# Antibody substitutions at the surface of a ChrR-like cupin

The target was a bacterial ChrR-like cupin domain-containing protein.

Target sequence: MAKKQQEIHEVESIPWRPVENCPGVYEKILNYDPETGSVTRLLKYEPGTRTEEVLVHDFYEEILVLEGTLIDVRKNLVFKKGYYGYRHPGMEHGPYYSPDGMITFEIRTYECKKDKGHGEVESDDRG

Starting antibody Fv, numbered sequentially along each chain: VH: EVQLVESGGGLVQPGGSLRLSCAASGFTSNGLSNHWVRQAPGKGLEWVAYIILVDGKTYYADSVKGRFTISADTSKNTAYLQMNSLRAEDTAVYYCAREGVTSKSTVGLKFYWGQGTLVTVSS VL: DIQMTQSPSSLSASVGDRVTITCRASQSIGSFVAWYQQKPGKAPKLLIYSASKLQSGVPSRFSGSRSGTDFTLTISSLQPEDFATYYCQQFYGISFTFGQGTKVEIK

Predicted complex (target, then binder):
């Protein structure tokens, strides 16, 4: 099974949902694959948002910065509109600071694991 | 050992200008941001401005916006505060502070402070 | 701006007393709070960062805690050198704000 087929459509009316335990962080889930747990989403940081931890994921992640600024504080790197990234599982990143806020388009991909679901969308993610 | 040393304080007339410097040393990386914080005689601490060191983005308190300019020269590890159109209420000790990361591992953010430099605005 | 409402503004205490000072943030700010001690004519001294982490060289009688948007600095047994003014500071927002300060005086 793959992500549900969807025609090109407007996403502005989809409500932002707070990411649990992540003050200032919101997401819109645009699509997901229930068998693998792979997800396509928008992620938003309100102005001044910080995350507290170095992040390590067990999925592949593509990221495109659509708006604003995202700073990887530990690596001292600035990501701005038009910046693209692709992370393999295990890549360390963060903690983050976004003084002016930001929005990213993100794709999470799990390889070939039916019993590893993204059904825990609420428990993660800071980027 | 990390150190922040402010300089450039002094006596200045209302409407005058003054430039403060903050030299940083002992940091293992450039850090995230450099701040100026002031304290008027007998009063509490007031944040004034900060600069994001990696990209030069600046932020100001409303009380100084348009009059003060923060800048940094990362090659000299020094931040500056240019103060123009000074007023009596700008009289304060000005502290430099830097938000830094102590290592590349999982470590919390810390603020480091200088000893302050006195600015007196008086006719 | 995120407001930090610090209380009390002053307190009187004796050596050996347990002292508690609080700050309330006007919104959720995670653990992005620092606590400072300041003595007359001196720079602020960092005591606690990230709400509860003790700065190196600070005595273990100082501790910090968080419950939601409420932040607490505790001195478990007050010493003569602890009579000072204490400030909380948030560093989550884009305008870094301080509490109004708490002066701890000898009773």

All structures and changes in binding described here came from prediction, not measurement.

## The CDR3 loops and their neighbours

The first step combined heavy L109Q with light Y92W, and the variant was predicted to bind far better. Light Tyr92 had touched target Thr49 and Arg50 and hydrogen-bonded to the Pro23 backbone. The larger tryptophan spread across Pro23, Gly24, Gly48, Thr49 and Arg50, bonding instead to the Arg50 backbone. Heavy residue 109 remained peripheral, so the indole probably mattered more. This design became the template, the basis for further substitutions.

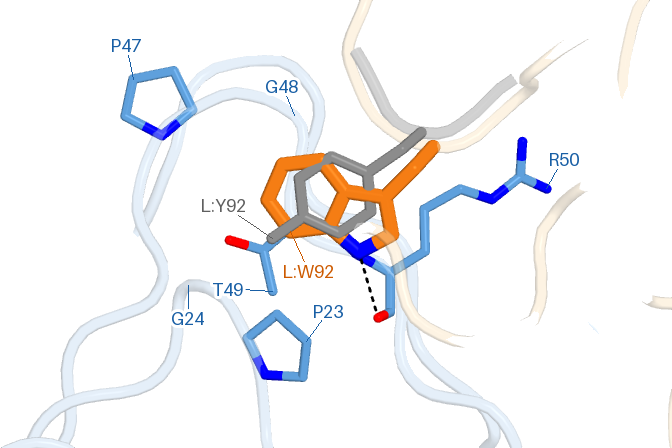
Light Y92W beside target Pro23, Gly24 and Pro47 to Arg50, with the old side chain gray, the new one orange and target residues blue. Only one of the repeated predictions is pictured each time, with dashes for its possible hydrogen bonds; some don't hold up in repeat predictions, and the text doesn't count them.

Heavy V54I and V101Y together were predicted to be harmless, but no improvement. Heavy Ile54 kept valine's contacts with target Asn76 and Val78, while heavy Tyr101 reached beyond Val73 to Arg74 and Pro95. The added contacts brought no evident gain, and the template stayed.

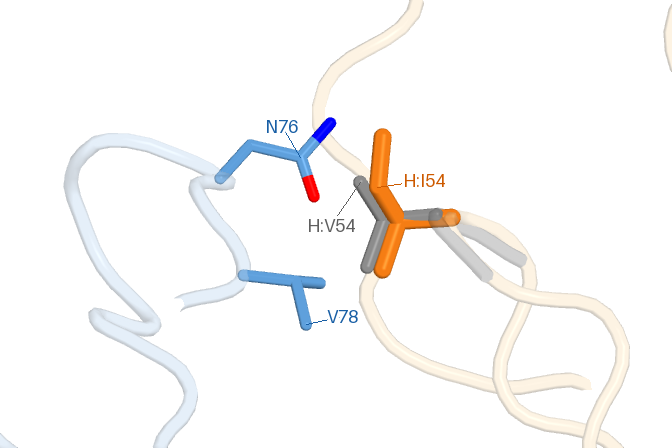
Heavy V54I beside target Asn76 and Val78.

Heavy L32Y and Q109H, with light S28T and I94F, underperformed severely in silico. No reliable complex emerged. Heavy Leu32 had rested against target Val73 and light Ile94 against Pro99; aromatic rings may have crowded either site.

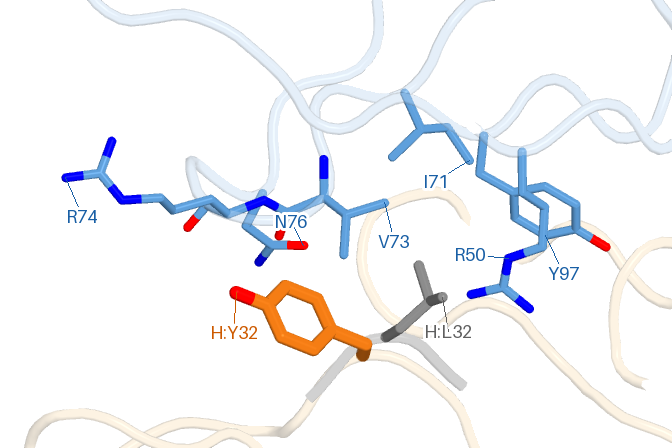
Heavy L32Y, overlaid on the template's pose, near target Ile71, Val73 and Tyr97.

## Around target Asp100, Arg50 and Glu52

A step introducing heavy V54F, K57R and Y59D with light I94V was predicted to be very harmful. The antibody could not be placed with confidence. Heavy Tyr59 had covered target Pro99 and hydrogen-bonded to Asp100, the salt-bridge partner of heavy Lys57. Aspartate would remove that ring and bring like charges together, although the other substitutions may have contributed.

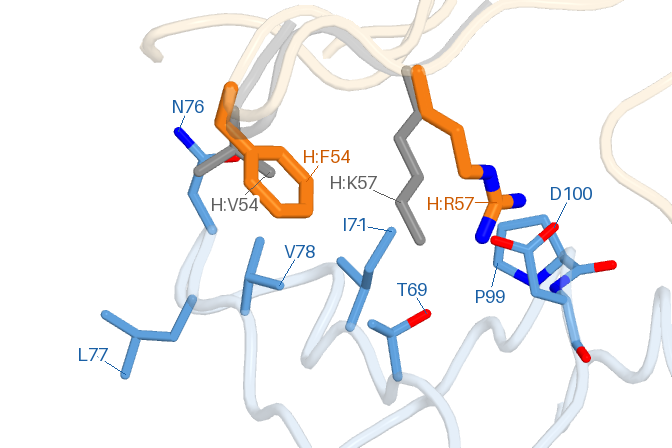
Heavy K57R and V54F, overlaid on the template's pose, near target Asn76, Val78 and Asp100.

With heavy E99G and V101N and light F32L and F91R, the antibody was predicted to bind far worse. Its pose was uncertain, but target Arg50 offered a plausible explanation: it stood to lose its salt bridge to heavy Glu99 and the aromatic cover of light Phe32, while gaining a positive neighbour.

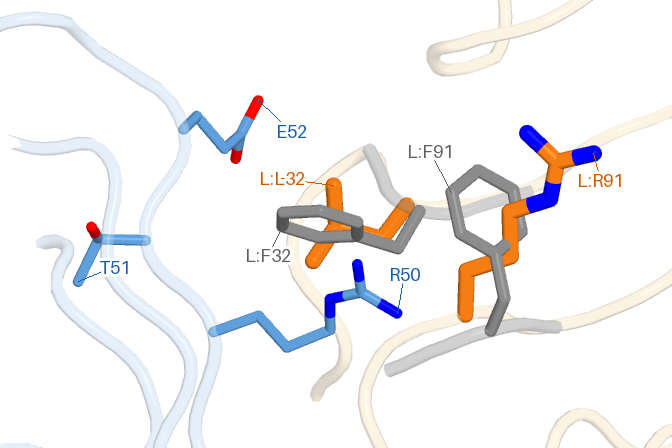
Light F32L and F91R, overlaid on the template's pose, beside target Arg50, Thr51 and Glu52.

Heavy V54I and Q109F, combined with light W92L and I94R, underperformed in silico. There were local gains: heavy Ile54 added target Leu77, heavy Phe109 met Arg50 and Pro95, and light Arg94 paired with Asp100. However, light Leu92 retained only Thr49 from tryptophan's broad footprint, and the backbone hydrogen bond between light Gly93 and target Gly48 disappeared. These losses apparently outweighed the gains.

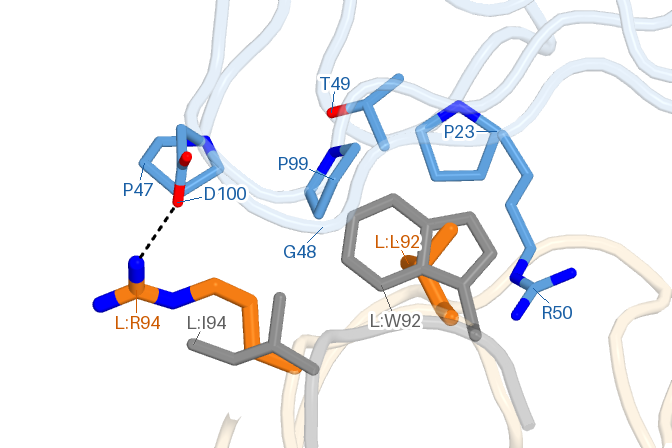
Light W92L and I94R near target Pro23, Thr49, Arg50, Pro99 and Asp100.

Heavy Y59K with light S31N, F32T and F91D was predicted to be strongly harmful. No dependable arrangement was found. The step removed three aromatic rings, including light Phe32, which had lain along target Arg50, Thr51 and Glu52. Polar replacements presumably could not supply the same packing.

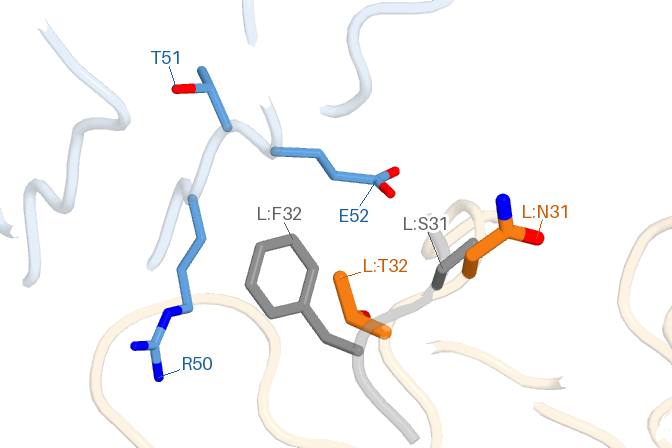
Light F32T and S31N, overlaid on the template's pose, beside target Arg50, Thr51 and Glu52.

## The loops flanking target Pro99

The light-chain pair W92Q and I94Y underperformed badly in silico. The binding mode was unresolved. Glutamine, like leucine earlier, lacked the broad face that light Trp92 presented to the target, though a bulky tyrosine beside target Pro99 could also have been responsible.

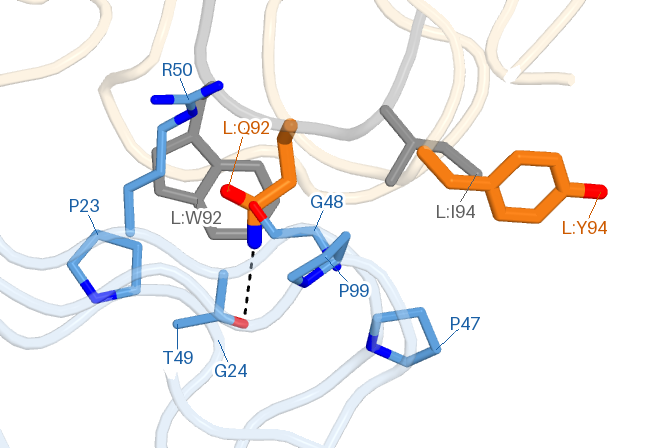
Light W92Q and I94Y near target Pro23, Gly48, Arg50 and Pro99.

When heavy K57F and Y59L were combined with light S28V and S31D, the design was predicted to bind much worse. Heavy Phe57 touched target Pro99 and Asp100 but could not form lysine's salt bridge, and heavy Leu59 made no lasting contact. Light Asp31 placed a negative charge beside target Glu52. A new salt bridge from heavy Asp55 to target Lys80 evidently did not compensate.

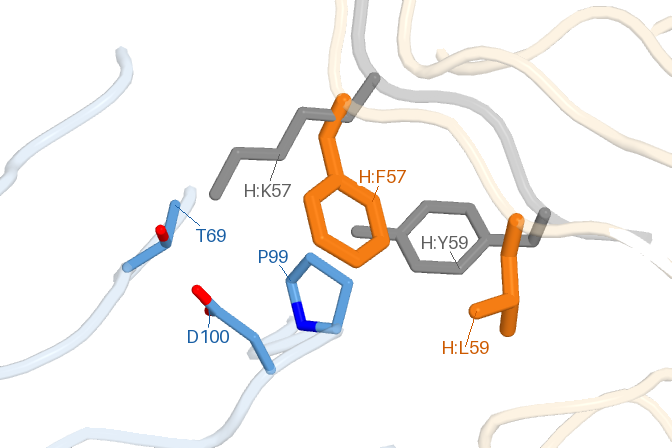
Heavy K57F and Y59L near target Thr69, Pro99 and Asp100.

Heavy L32Y with light F96W was predicted to be highly harmful. The model gave no trustworthy placement. Both substitutions enlarged side chains, one against target Val73 and the other at the fringe of Arg50 and Tyr97. Both designs containing heavy Tyr32 had fared poorly, suggesting limited room, but it was never tested alone.

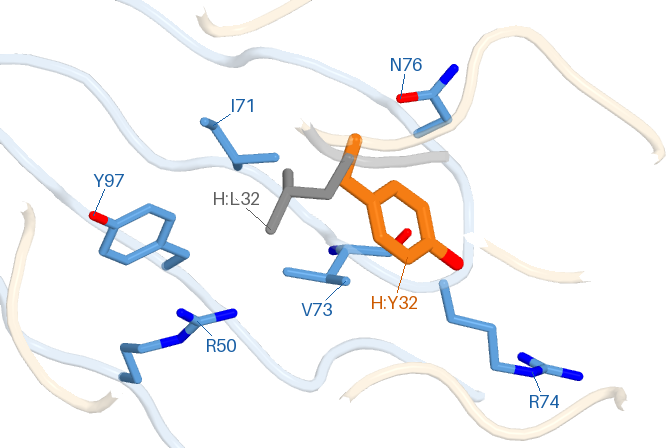
Heavy L32Y, overlaid on the template's pose, near target Arg50, Val73 and Tyr97.

Heavy K104S with light I94R outperformed the template in silico and replaced it. Light Ile94 had offered only nonpolar contact with target Pro99, whereas arginine hydrogen-bonded to that residue's backbone and formed a salt bridge with Asp100. Heavy Lys104 had merely grazed target Val54 and Arg74, and serine made no steady contact, so the arginine was the likelier source of the gain.

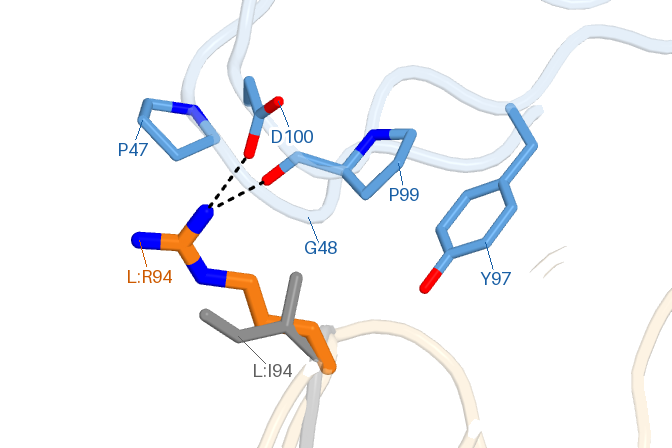
Light I94R near target Tyr97, Pro99 and Asp100.

## Light CDR1 and the heavy-chain hydrophobic contacts

The light S31R and F32Q variant was predicted to bind worse. Light Arg31 lay against target Glu52 and kept the backbone hydrogen bond, but formed no salt bridge. Light Gln32 touched Arg50 and hydrogen-bonded to Glu52, yet gave up phenylalanine's packing against Thr51 and Glu52. Light Trp92 also lost its bond to the Arg50 backbone. The new polar contact seemed a poor exchange for the ring.

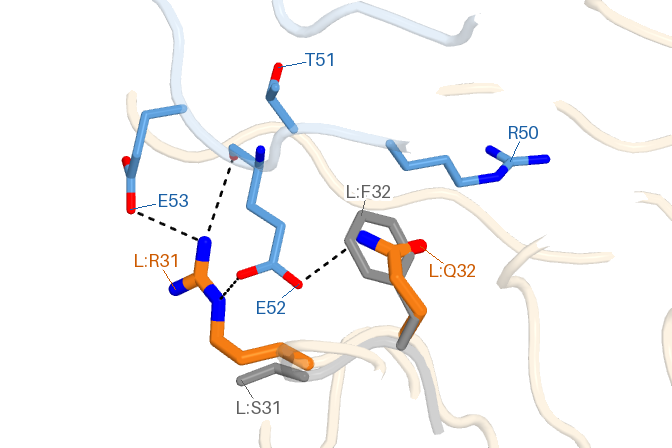
Light F32Q and S31R beside target Arg50 to Glu53.

Heavy V54I, G100V and Q109F, together with light G30S, were predicted to be helpful and gave a new template. Heavy Ile54 added target Leu77 to its contacts, and heavy Phe109 settled against Val73 and Pro95, where glutamine had made no stable contact. Heavy Val100 and light Ser30 engaged the target little or not at all. Extra hydrophobic packing was a reasonable explanation, although V54I had brought no gain when paired with V101Y. Three substitutions from the earlier W92L design had now appeared in improved variants, implicating leucine in that setback.

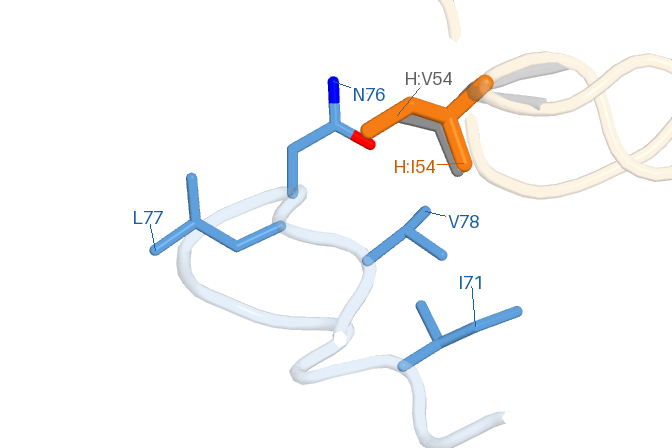
Heavy V54I beside target Ile71, Asn76, Leu77 and Val78.

Heavy I52R and D55F were together predicted to be very harmful. No convincing complex was obtained. Heavy Ile52 had nestled against target Tyr97 and Pro99, a largely nonpolar site probably ill suited to a long, charged side chain. Heavy Asp55 had only brushed target Val78, leaving phenylalanine's role unclear.

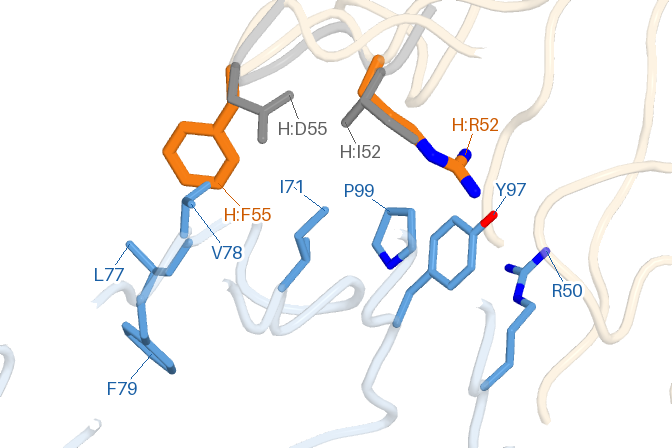
Heavy I52R and D55F, overlaid on the template's pose, near target Val78, Tyr97 and Pro99.

Light F32W with R94E underperformed sharply in silico. The pose could not be established. Glutamate would turn the salt bridge with target Asp100 into a repulsion, and tryptophan may have been too large for phenylalanine's place along Arg50 to Glu52.

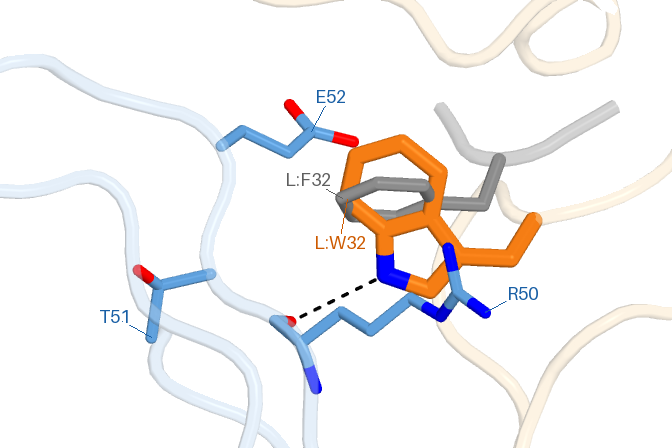
Light F32W beside target Arg50, Thr51 and Glu52.

## The resulting interface

The best design carried heavy V54I, G100V, K104S and L109F with light G30S, Y92W and I94R. It was predicted to bind far better than the starting antibody, with a confidently modelled interface.

Final sequence: VH: EVQLVESGGGLVQPGGSLRLSCAASGFTSNGLSNHWVRQAPGKGLEWVAYIILIDGKTYYADSVKGRFTISADTSKNTAYLQMNSLRAEDTAVYYCAREVVTSSSTVGFKFYWGQGTLVTVSS VL: DIQMTQSPSSLSASVGDRVTITCRASQSISSFVAWYQQKPGKAPKLLIYSASKLQSGVPSRFSGSRSGTDFTLTISSLQPEDFATYYCQQFWGRSFTFGQGTKVEIK

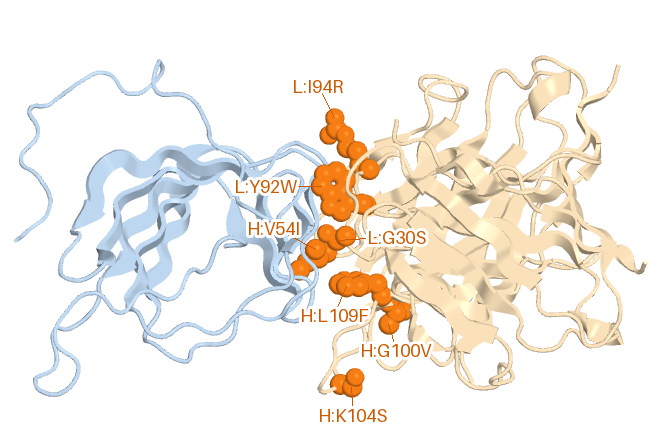
The final complex, with the target pale blue, the antibody pale orange and side chains differing from the start as orange spheres.

The predictions favored tryptophan at light 92, spanning target Pro23, Gly24 and Gly48 to Arg50, and phenylalanine at light 32, with heavy Glu99 balancing the charge of Arg50. Target Asp100 was best served by positive side chains at heavy 57 and light 94 and a hydrogen bond from heavy Tyr59. Nonpolar residues suited the remaining surface: heavy Leu32, Val101 and Phe109 around target Val73, heavy Ile52 beside heavy Tyr50 at target Tyr97, and heavy Ile54 along target Asn76 to Val78.

Although no substitution was tested alone, the predictions argued against acidic residues near target Asp100 or Glu52, against replacing the aromatic residues at light 32, light 92 and heavy 59, and against added bulk at heavy 32 or charge at heavy 52.